# A helical minibinder against a DUF309 protein

The starting design, a 93-residue minibinder, laid its helices 3 and 4 against a mostly helical face of a DUF309 domain-containing protein from Cyanophyceae. Every structure and binding outcome described here was computed, not measured.

Target sequence: MDESLPPEFWQGINEFNQGEFYACHDTLEAIWIPSVGPEKQLYQGIIQIAVAIYHLSNQNWRGTVILMGEGLNRLRHYPDEFAELDIGQFREEIAELLEILQNLGAERIADFRWASTADTITNQHQTNDDNGQKVMRPRPIIQKAIPSLEN

Starting binder: SAYEEFKRALEEFYERMKKRYSDPEIKKLVEEIKKSPEGKEELKRRLREELRKIFDAVMKFLDENPDEVSAEEYLELWDLLWDFYELVHEIIA

On binder helix 3, R48 and R52 paired with the target's D26, while F55 and M59 covered the area around target V51. Helix 4 reached from the target's I66 to its W32 and I33. Each variant was made from the best design so far, called the parent, and compared with it. Edits always refer to binder positions.

## Helix 3

The first edit, D67E, lengthened an acidic side chain that had no steady contact with the target. Predicted binding stayed level, and the parent was kept. The glutamate also made no lasting contact, although binder E86 now touched target W32.

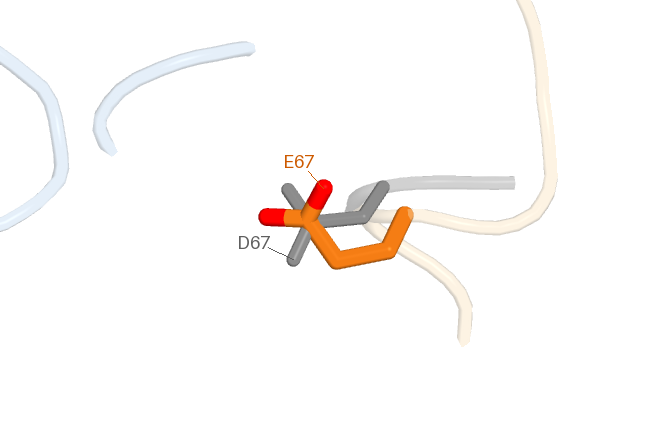
D67E, with no target residue near enough to draw; close-ups show old side chains in gray, new ones in orange and target residues in blue. Only one of the repeated predictions is pictured each time, with dashes for its possible hydrogen bonds; the discussion ignores those that don't recur across predictions.

F55Y and M59F were made together. F55 had rested against the target's Y22, H25 and V51, and M59 against its V51, Y54 and H55. Modeling suggested that the binder lost much of its affinity, and it could not be placed reliably. An added hydroxyl and a rigid ring may have crowded this patch, but their effects could not be separated.

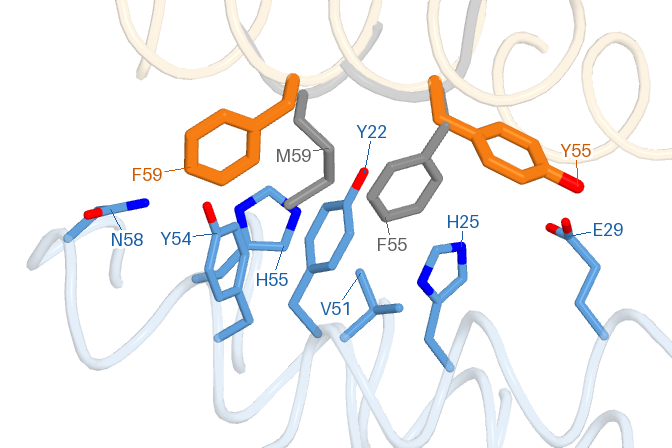
F55Y and M59F laid onto the parent's pose, near target Y22, H25, V51, Y54 and H55.

## Helix 4 and its neighbors

L75R and W82L changed a leucine lying against target I66 and a tryptophan lying against target W32, Q44 and I47. This variant's affinity probably sank below the parent's, and its position was uncertain. Either a charge beside I66 or the loss of the broad indole ring could have been responsible.

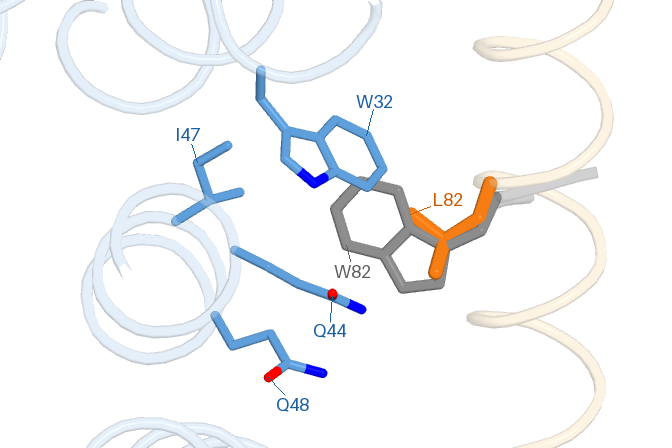
W82L beside target W32, Q44, I47 and Q48.

Next came L62M with Y85R. L62 had touched target H55 and hydrogen-bonded through its backbone to target N60. Y85 had hydrogen-bonded to target E29 and leaned on W32 and I33. The pair was predicted to bind far better, and this variant became the parent. M62 kept the leucine's contacts, R85 formed a salt bridge with E29 while still lying against W32, and binder W78 gained contact with target Q48. The new charge pair was a plausible cause, though neither edit was tested alone.

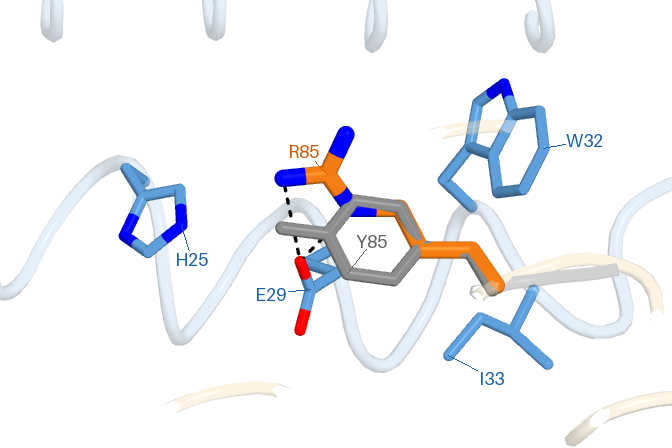
Y85R beside target H25, E29, W32 and I33.

L75N replaced the leucine that, in this parent, met target I66 and E70. Predicted binding dropped. The asparagine only grazed both residues, suggesting that a short polar group was a poor substitute for leucine's nonpolar surface.

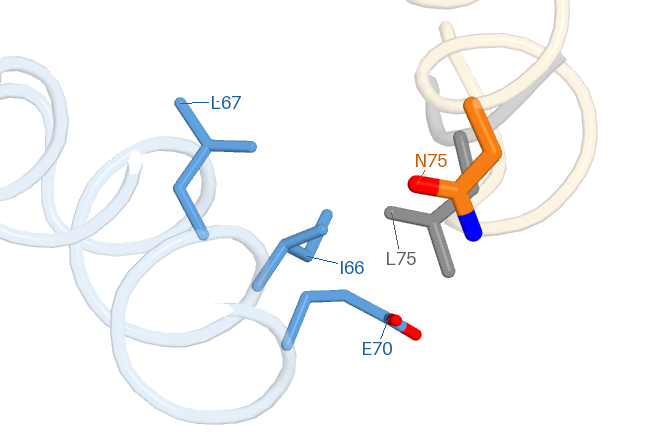
L75N beside target I66, L67 and E70.

R48Y, L51N and W78T were then combined. R48 had formed salt bridges with target D26 and E29, L51 had brushed target E29 and I33, and W78 had covered target I47, Q48, V51 and L67. Modeling indicated a large loss of affinity and gave no dependable arrangement. Removing R48's charge was one possible cause among the three changes.

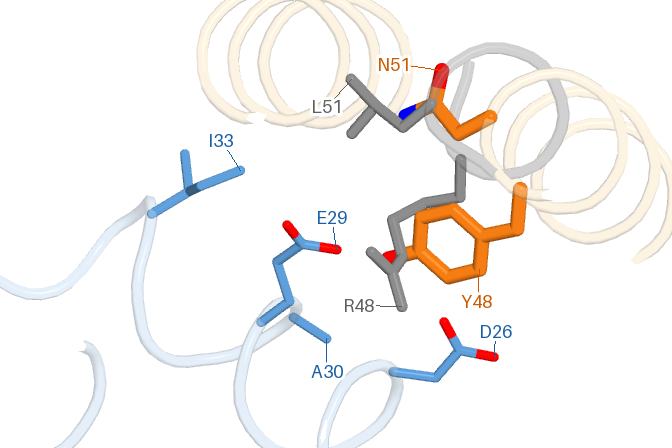
R48Y and L51N beside target D26, E29, A30 and I33.

R85K exchanged the arginine at target E29 and W32 for another positive residue. Affinity probably fell far below the parent's, and the binder could no longer be positioned with confidence. Charge alone was evidently insufficient. Arginine's flat guanidinium group may suit a site beside both a carboxylate and an aromatic ring better than lysine's amine does.

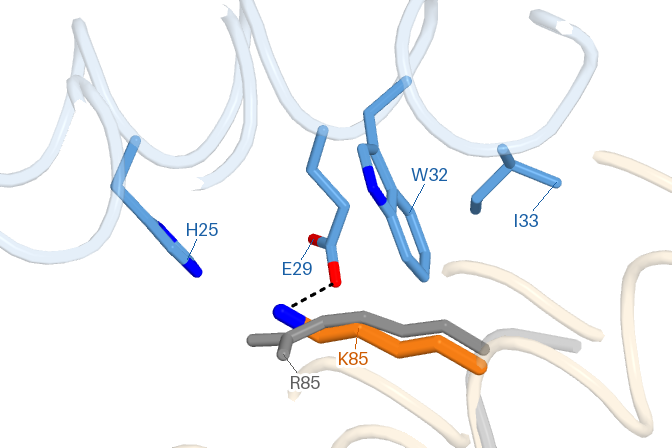
R85K beside target H25, E29, W32 and I33.

## Around the target's H55

Y74F removed the hydroxyl from a tyrosine that hydrogen-bonded to target H55 and lay against H55, G63, I66 and L67. The variant was predicted to bind far worse, with no trustworthy placement. So small a change pointed to the hydrogen bond as an important contact.

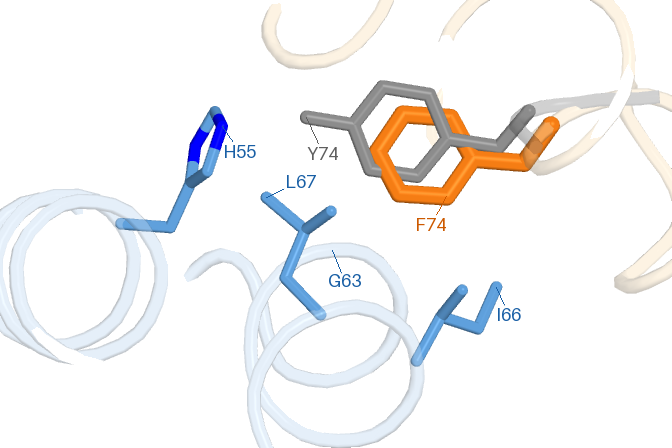
Y74F beside target H55, G63, I66 and L67.

Y74F was next paired with R85L, altering both the tyrosine at target H55 and the arginine at target E29. Computed binding dropped, though less steeply than with Y74F alone. F74 kept its contacts with G63, I66 and L67 but lost H55, which now hydrogen-bonded to binder D63. L85 lay against target E29 and W32 without a salt bridge. The lost polar bonds could account for the decline, but the contacts did not clearly explain why two edits cost less than one.

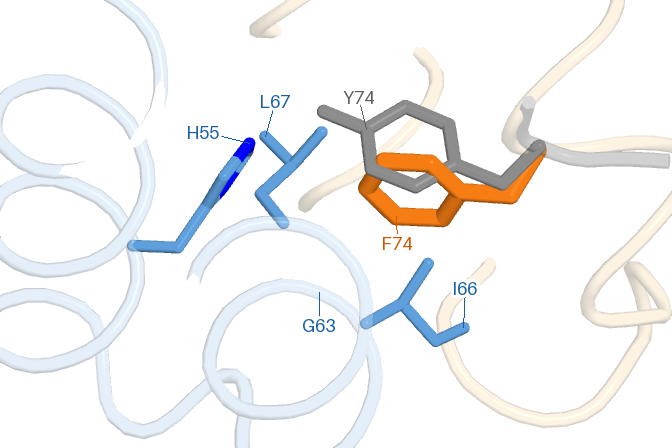
Y74F, from the variant also carrying R85L, beside target H55, G63, I66 and L67.

F55Y, Y74L and L75I changed the ring beside target Y22 and H25, the tyrosine bonded to target H55, and the leucine on target I66 and E70. Modeling suggested a steep loss of affinity and left the binder's position unresolved. This agreed with the other losses of the Y74 hydroxyl, although all three edits may have contributed.

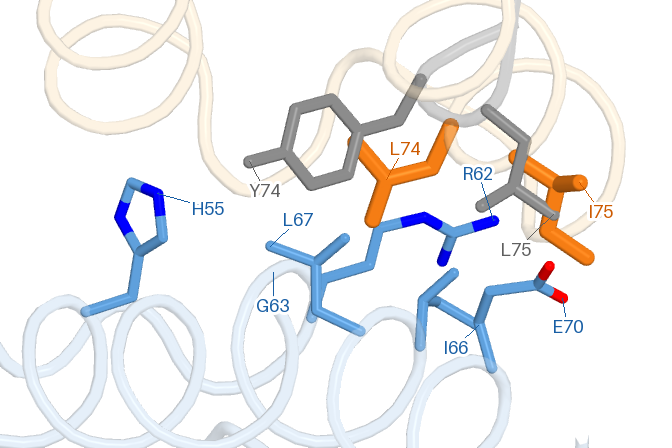
Y74L and L75I beside target H55, G63, I66, L67 and E70.

## The acidic patch and the nonpolar center

R48D and W78Y altered the arginine paired with target D26 and E29 and the tryptophan over target I47, Q48, V51 and L67. This variant's affinity probably sank far below the parent's, and no reliable complex emerged. An aspartate facing two acidic residues would be expected to repel them, while the tyrosine's share remained unknown.

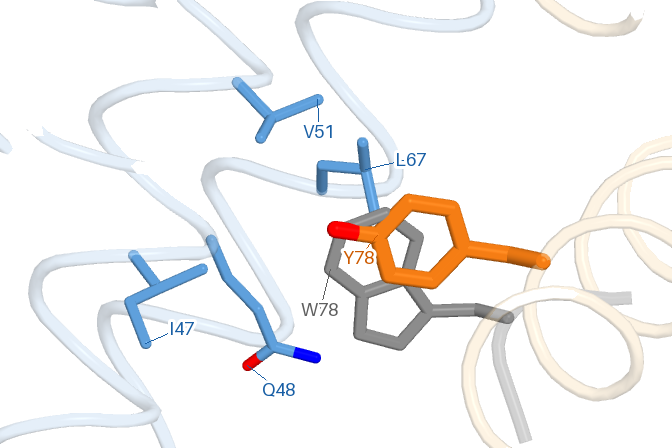
W78Y beside target I47, Q48, V51 and L67.

R48E, M62F and W78A changed the same two positions, along with the methionine touching target H55. The combination was predicted to bind far worse, again without a convincing placement. Charge repulsion was once more a reasonable inference, but extra bulk at 62 or lost bulk at 78 could also have mattered.

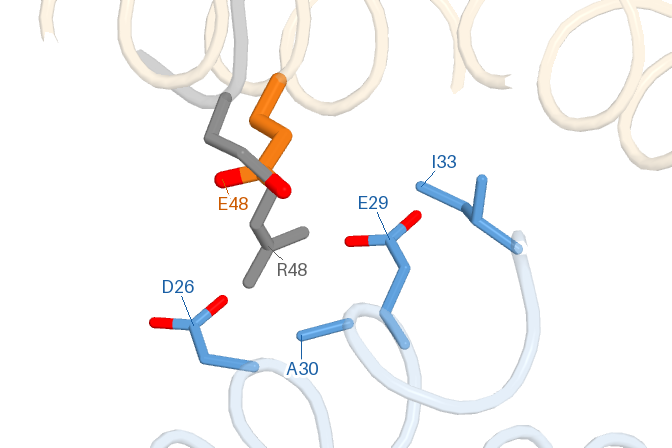
R48E beside target D26, E29, A30 and I33.

## The rim and the contacts within it

A93V enlarged the binder's C-terminal residue, which had no steady target contact. Predicted binding rose sharply, and the variant became the parent. The valine had no steady contact either, so the contacts did not explain the gain.

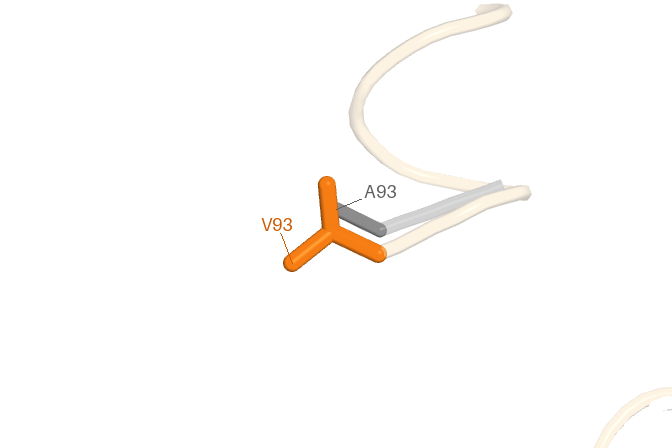
A93V, with no target residue near enough to draw.

S70E and E86R followed. Binder S70 had grazed target I66, while binder E86 touched target W32 and formed a salt bridge with target K40. Modeling suggested that the binder lost a great deal of affinity. The new glutamate only brushed target R62 and I66, and R86 only brushed target I33. Binder R48 also lost its salt bridge to target E29. Reversing the charge beside K40 may have unsettled this end of the interface, though S70E could not be excluded.

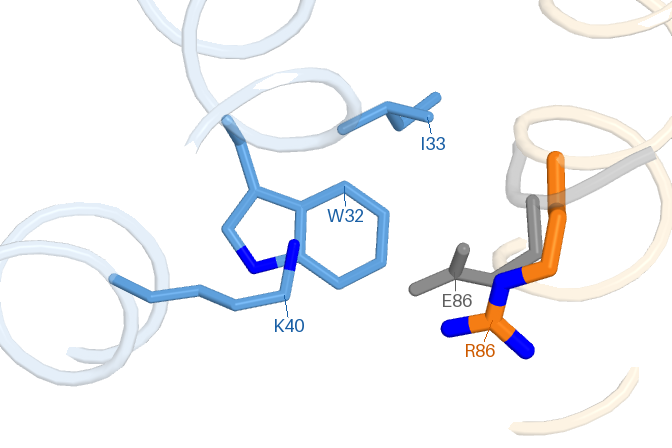
E86R beside target W32, I33 and K40.

M59A shortened the methionine lying against target V51 and H55. Affinity probably fell far below the parent's. The alanine scarcely reached H55, and binder Y74 lost its packing against target H55 and G63. Methionine therefore seemed both to fill space and to support a neighboring contact.

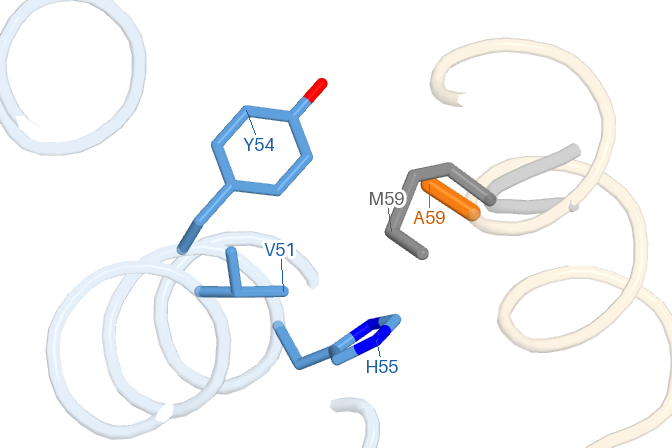
M59A beside target V51, Y54 and H55.

P66S, W78D and H89G were made together. P66 had grazed target N60 and R62, and W78 had covered target I47, Q48, V51 and L67. H89 had touched target I33 and P34 and hydrogen-bonded to the I33 backbone. The variant was predicted to bind better, and all three edits were kept. S66 hydrogen-bonded to N60, and D78 hydrogen-bonded to Q48 while still touching L67. G89 made only slight contact with I33, but binder V93 now rested on P34. These gains may have outweighed the lost packing, though no single edit could be credited. Tryptophan at 78 was thus dispensable in this combination, a caution against blaming its removal for the earlier losses.

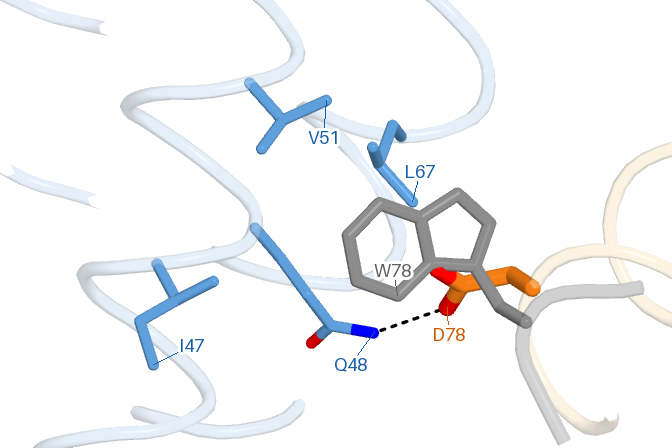
W78D beside target I47, Q48, V51 and L67.

## What this target wants from a binder

The best design carried L62M, P66S, W78D, Y85R, H89G and A93V. It had a confidently modeled interface and was predicted to bind far better than the start.

Final binder: SAYEEFKRALEEFYERMKKRYSDPEIKKLVEEIKKSPEGKEELKRRLREELRKIFDAVMKFMDENSDEVSAEEYLELDDLLWDFRELVGEIIV

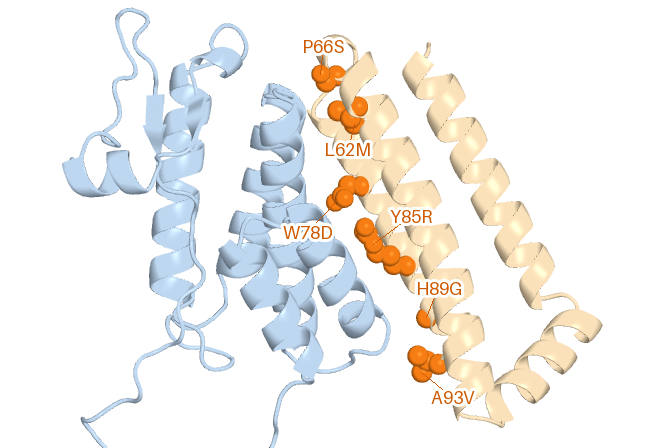
The final complex, with the target in pale blue, the binder in pale orange and side chains that differ from the start as orange spheres.

The predictions favored arginines at binder positions 48, 52 and 85, facing the target's acidic D26 and E29, although R52 was never varied. In the center they favored methionine at 59 against target V51 and H55, tyrosine at 74 with its hydroxyl bonded to H55, and leucine at 75 on target I66. F55 and W82 supplied aromatic packing, but were changed only alongside other residues. Small polar side chains at 66 and 78 could hydrogen-bond to target N60 and Q48, at least in the presence of G89. Valine at 93 was favored for reasons that remained unclear.

The predictions argued against lysine at 85, alanine at 59, asparagine at 75 and loss of the hydroxyl at 74. On weaker evidence from combined edits, they also disfavored an acid at 48 and a positive charge at 86, beside the target's K40.